# Reading the interface between a minibinder and a HicB-like antitoxin

The starting design is an 84-residue helical minibinder aimed at a bacterial protein containing a HicB-like antitoxin domain.

Target sequence: MNPGFPIEVFWSDEDGVWIADAPDLPICSAHGQAPHEAVAEVELAIEAWLDAARATGRPIPKPSSRAALA

Starting binder: SILERDLRIAREFAEEIRGKLSEEQYKELKSILEEGARKALEASIPLEFFIDFMRKFFERSKYSPKQKVLKASKFLEKLREALQ

Computed backbone of the complex, before any changes:
Amino acid sequence: MNPGFPIEVFWSDEDGVWIADAPDLPICSAHGQAPHEAVAEVELAIEAWLDAARATGRPIPKPSSRAALA
Amino acid sequence: SILERDLRIAREFAEEIRGKLSEEQYKELKSILEEGARKALEASIPLEFFIDFMRKFFERSKYSPKQKVLKASKFLEKLREALQ
């Protein structure tokens, strides 16, 4: 479960897929054939990143605030 | 030594996914992981974290074996960027 890390989703012409990144977590990204599939995979990547960080003693960054009122 | 341990870990992970890579991809993956281990030690960055992250992600992911190999190559690309 994602404890509040922002996710960015975009189409990659180079790779021909949708990419989802968690910009606060280095190297934490995933891809999919549709935007919702990329998001689902990056949420799994976020869980794995946090578990690996806890297992190896790596500091976990604070999620960036994205609370913007329009 | 710490370097010898890190190189062994990098090689073992490359071998875990070797069966899905062309020879050229495998050589590139192995080279990237070995250079990553040397750079991580030099900069005190824990290579063990990056490998454990990839392993844990692949355990959770619904990617096919071919997609996992492609993703491993993309993770190494990002590791190179992080080490620069």

All structures and binding effects here are computed, not measured.

The binder's third helix lays F49, F53 and F57 along a largely nonpolar target helix, while R60 forms salt bridges with target E47 and D51. The following loop meets target H31 and E41, and the fourth helix reaches target D15, I27 and S29. Each candidate is built on, and compared with, the best design so far, called the incumbent.

## 1. Y63I

For this binder, Y63I is predicted to help binding. The loop tyrosine hydrogen-bonds to target H31 and rests against target E41, whereas isoleucine makes no lasting contact. Binder K78 gains a salt bridge to target D21, but other hydrogen bonds disappear, so the contacts do not readily explain the gain. Y63I is carried forward.

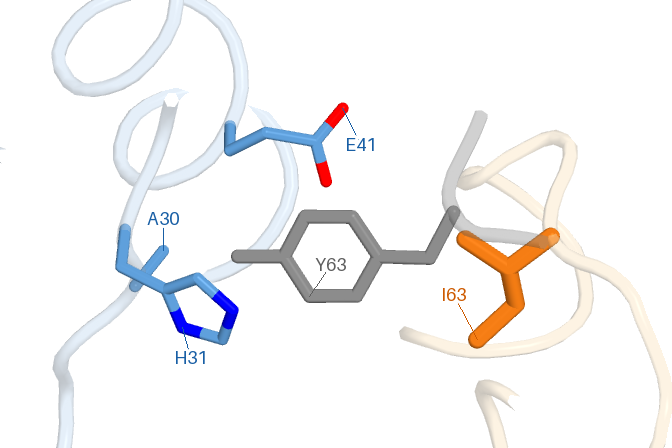
Y63I beside target A30, H31 and E41, with the old side chain gray, the new one orange and target residues blue. Throughout, dashed lines are the polar contacts of just the one model drawn; the description keeps to bonds found in a majority of the models.

## 2. F49G+K56I+K71I

If the binder undergoes F49G+K56I+K71I, the complex is expected to form far less readily. No reliable pose emerges. Glycine removes the ring covering target W49 and may loosen helix 3, while the isoleucines replace lysines touching target D51 and H31. Any of these could contribute.

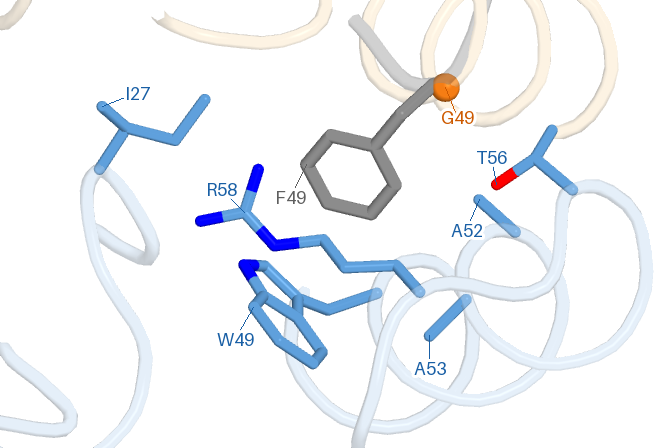
F49G laid onto the earlier pose, near target W49, A52 and R58.

## 3. D52W

D52W versus the incumbent: much weaker predicted binding. On helix 3, aspartate touches target A52, and tryptophan extends to target A55 and T56 as well. However, binder K56 loses target A52, and binder R60 loses target A48. The bulky ring may keep its neighbors from seating.

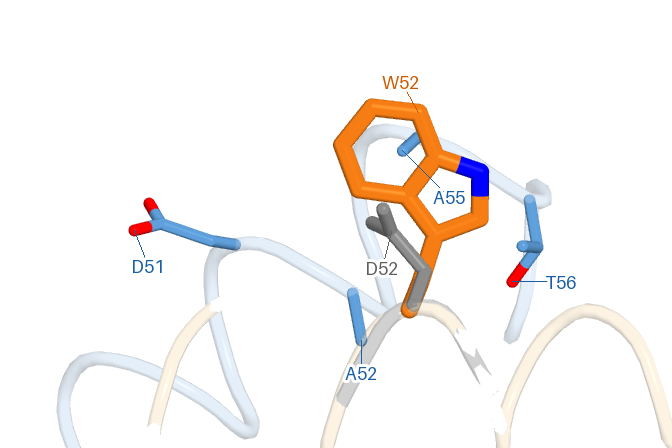
D52W against target D51, A52, A55 and T56.

## 4. I17Q+E48I+M54I

I17Q+E48I+M54I leaves the design a far weaker binder in the prediction, with no dependable placement. Of the original residues, only E48 steadily touches the target, at T56. I17 in helix 1 and M54 in helix 3 may instead support the binder's fold.

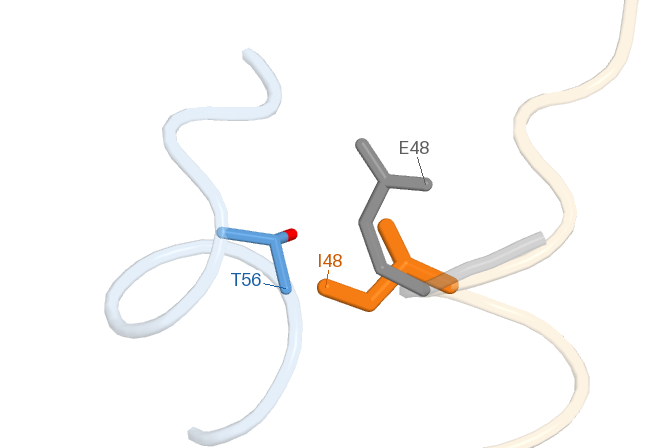
E48I laid onto the earlier pose, beside target T56.

## 5. F50L+I63Y+K71A

Predicted affinity for the F50L+I63Y+K71A variant goes up sharply. The restored tyrosine hydrogen-bonds to the backbone of target H31, and binder K62 and Q67 gain backbone hydrogen bonds with target E41 and H31, respectively. L50 only grazes target I27, where phenylalanine packed, and A71 gives up lysine's hydrogen bond to target H31.

Trimming that helix 4 lysine may let neighbors settle around the histidine, though no substitution is isolated here. This candidate becomes the incumbent, differing from the start by F50L+K71A.

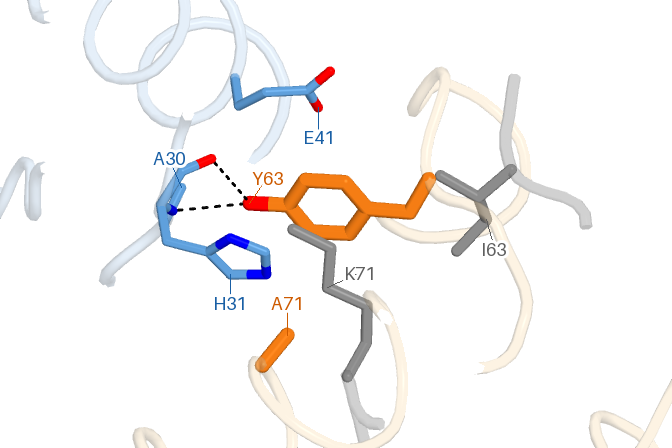
I63Y and K71A around target A30, H31 and E41.

## 6. D52L+K56E+L70T

Against the incumbent, D52L+K56E+L70T likely ties on predicted binding. Leucine still touches target A52, glutamate brings a like charge near target D51, and threonine keeps target H31 while losing target D15 and V17. These effects may be small or may cancel. The incumbent stays, as it does after any tie.

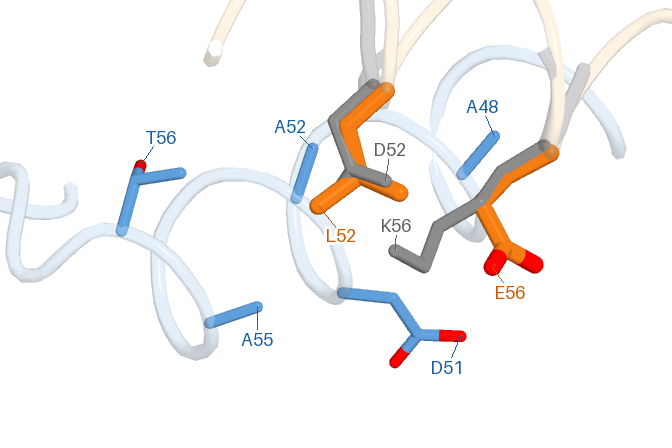
K56E and D52L near target A48, D51 and A52.

## 7. L47V+Y63L+F75M

For this binder, L47V+Y63L+F75M is modelled as binding-neutral. Position 47 stays off the interface, and methionine only brushes target S29, where F75 packed. L63 loses tyrosine's hydrogen bond but still lies against target H31 and E41, suggesting that this bond is dispensable.

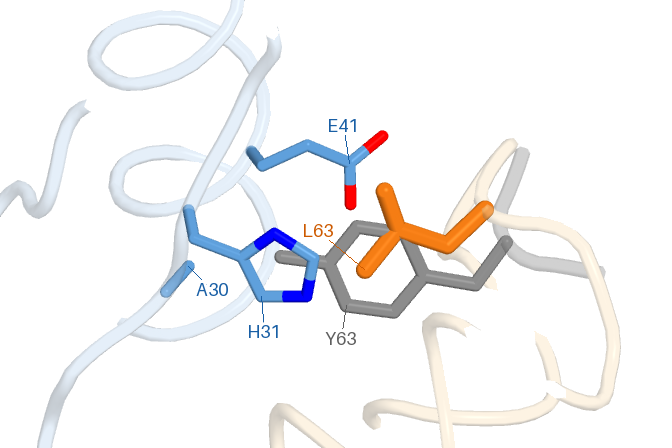
Y63L beside target A30, H31 and E41.

## 8. P46Y

With P46Y, the complex is predicted to form much less readily. Tyrosine leans on target R58, which proline scarcely reaches, but helix 4 loses packing against target D15 and I19. Proline's rigidity just before helix 3 may help position the binding face.

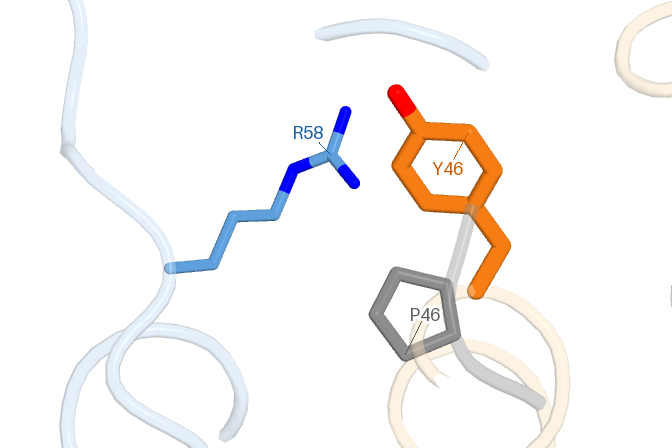
P46Y next to target R58.

## 9. F57M+L70T+K74L

F57M+L70T+K74L versus the incumbent: equivalent computed binding. Methionine keeps target A45 but loses target L44, and threonine again keeps only target H31. L74 gives up a salt bridge to target D15 and rests on target I19 and H31. The remaining packing apparently suffices.

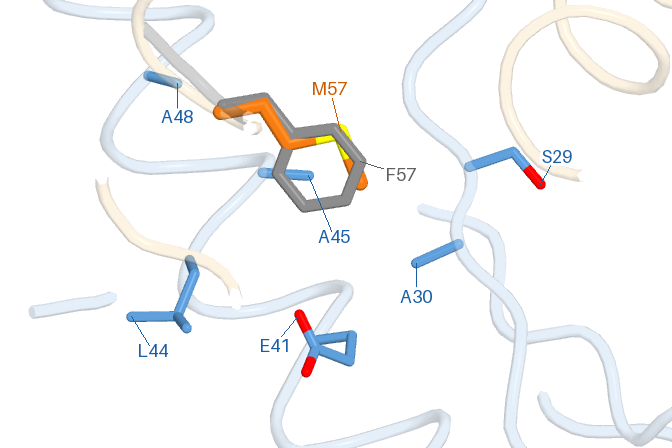
F57M among target S29, E41, L44 and A45.

## 10. P46E+Q67M+L70N

P46E+Q67M+L70N is expected to leave a much weaker binder. Glutamate gains a salt bridge to target R58, but on helix 4, M67 loses the backbone hydrogen bond with target H31 and N70 makes no lasting contact. Either these losses or the missing proline could outweigh the new charge pair.

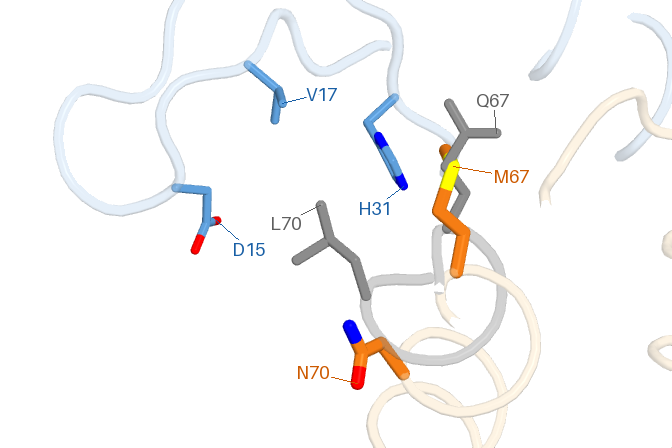
L70N and Q67M near target D15, V17 and H31.

## 11. I45E+Y63P+A72L

Predicted affinity for the I45E+Y63P+A72L variant drops steeply, and its pose is uncertain. Proline removes the ring lying against target H31 and E41 and constrains the loop. Binder I45 and A72 have little or no target contact, so their replacements may act through the fold.

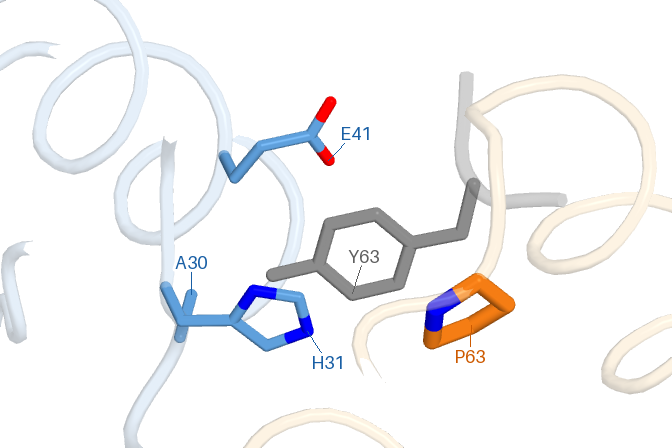
Y63P laid onto the earlier pose, near target A30, H31 and E41.

## 12. P46Y+S61H+K78R

Against the incumbent, P46Y+S61H+K78R is predicted to lose heavily on binding. Histidine preserves serine's hydrogen bond to target E41, and arginine keeps the salt bridge to target D21 while adding bonds to the backbone of target L25 and C28. Binder K62, however, loses its bond to target E41. Y46 makes no steady contact, and since P46Y is costly alone, it is a plausible cause.

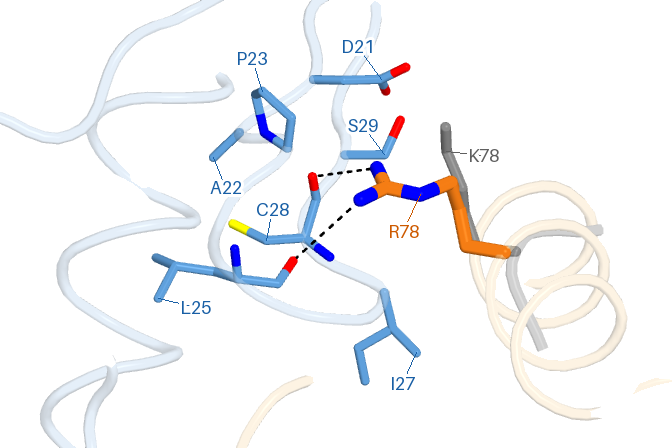
K78R near target D21, L25, I27 and C28.

## 13. F57K+K74I+F75S

For this binder, F57K+K74I+F75S greatly hinders modelled binding. K57 hydrogen-bonds to the backbone of target S29 but loses target L44 and places a charged residue against nonpolar target A45, probably at a cost in shedding water. I74 forfeits the salt bridge to target D15, and S75 loses the ring's contact with target S29.

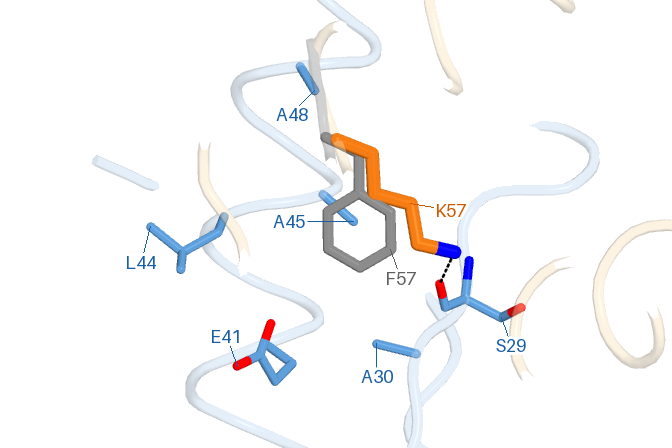
F57K among target S29, E41, L44 and A45.

## 14. L70V

If the binder undergoes L70V, the complex is expected to form about as readily. The shorter side chain retains target H31 but no longer reaches target D15 or V17. As with threonine, those outer contacts appear optional.

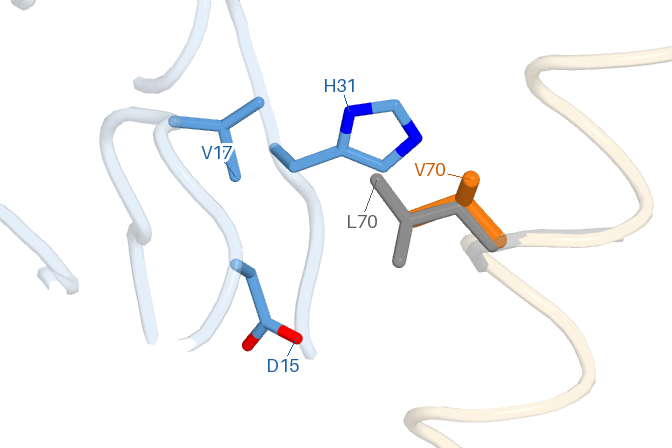
L70V beside target D15, V17 and H31.

## 15. D52L

D52L versus the incumbent: equivalent predicted binding. Both side chains touch target A52. Binder K56 gains contact there too, while S61 loses its hydrogen bond to target E41. Taken with D52W, this suggests that size matters more than charge here.

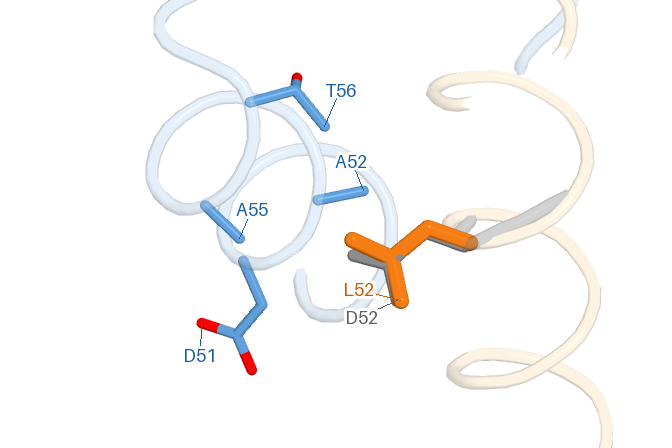
D52L against target D51, A52, A55 and T56.

## 16. K62Y

K62Y leaves the design a far weaker predicted binder, without a trustworthy pose. The loop lysine engages target E41 through a backbone hydrogen bond, which tyrosine could in principle keep, so the contacts do not explain the loss.

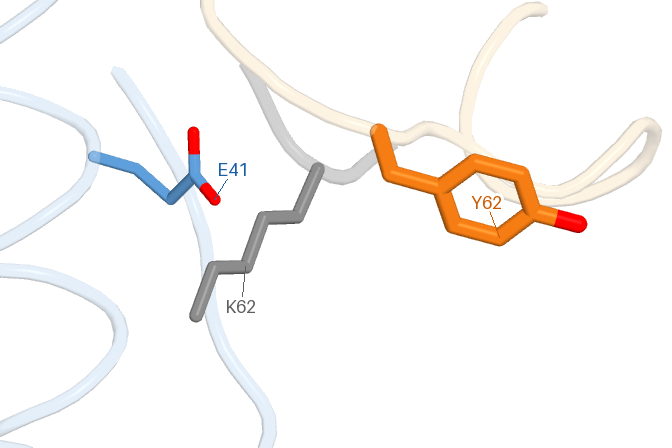
K62Y laid onto the earlier pose, beside target E41.

## 17. F49E+F53L+K74N

Predicted affinity for the F49E+F53L+K74N variant falls sharply, with no clear docking arrangement. Both helix 3 rings that meet target W49 are replaced, one by a charge, and the lysine paired with target D15 is gone. Poorer coverage of the nonpolar patch is a likely contributor.

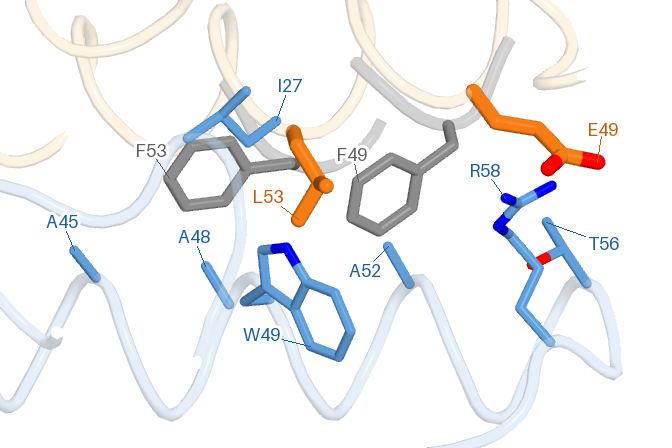
F53L and F49E near target I27, A45, W49 and R58.

## 18. F49L+Y63P+L70H

Against the incumbent, F49L+Y63P+L70H is expected to lose on binding by a wide margin, and its placement is unresolved. The substitutions shrink the side chain covering target W49 and replace residues that meet target H31. Proline at 63 again accompanies a loss but is never tested alone.

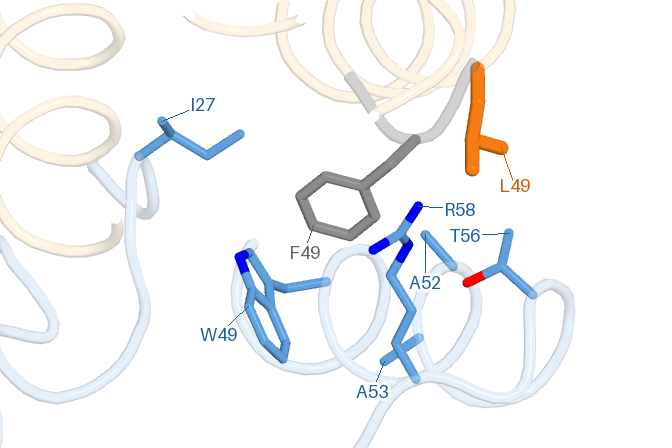
F49L near target W49, A52, T56 and R58.

## 19. F49P

For this binder, F49P is predicted to hinder binding severely. No convincing pose remains. Proline removes the ring spanning target W49, A52, A53, T56 and R58 and may also reshape the start of helix 3. Lost aromatic packing would fit every replacement tried here.

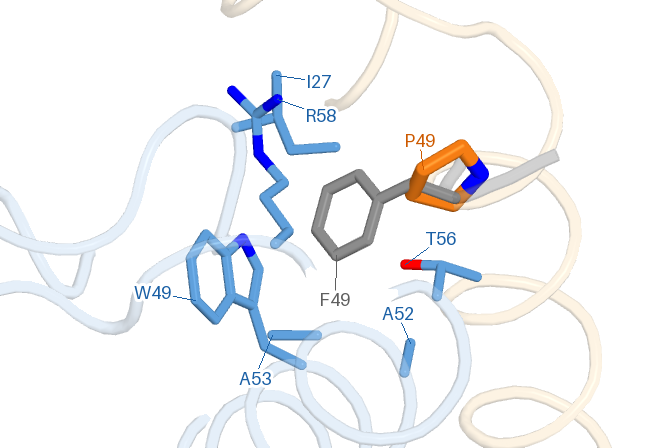
F49P laid onto the earlier pose, near target W49, A52 and R58.

## What this target wants

The best design overall is candidate 5, which carries F50L+K71A. It has a confidently modelled interface and is predicted to bind far better than the start.

Final binder: SILERDLRIAREFAEEIRGKLSEEQYKELKSILEEGARKALEASIPLEFLIDFMRKFFERSKYSPKQKVLAASKFLEKLREALQ

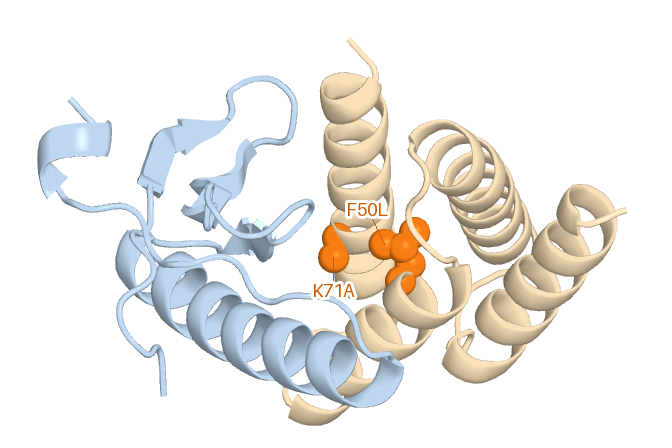
The final complex, with the target pale blue, the binder pale orange and the side chains changed by F50L+K71A as orange spheres.

The predictions favor a nonpolar ridge of binder F49, F53 and F57 along the target helix bearing W49, with methionine tolerated at 57 in combination. Around it, binder R60, K74 and K78 pair with target acids, although the K74 pair appears replaceable. Near target H31 and E41, they favor keeping the S61, K62 and Y63 loop, with leucine an apparent alternative at 63. Leucine, valine or threonine serves at 70, and a small residue at 71 is favored together with leucine at 50.

The predictions argue against replacing binder P46 or F49, and against tryptophan at 52 or tyrosine at 62. Charge in the nonpolar ridge and proline at 63 also look unfavorable, though both appear only alongside other substitutions.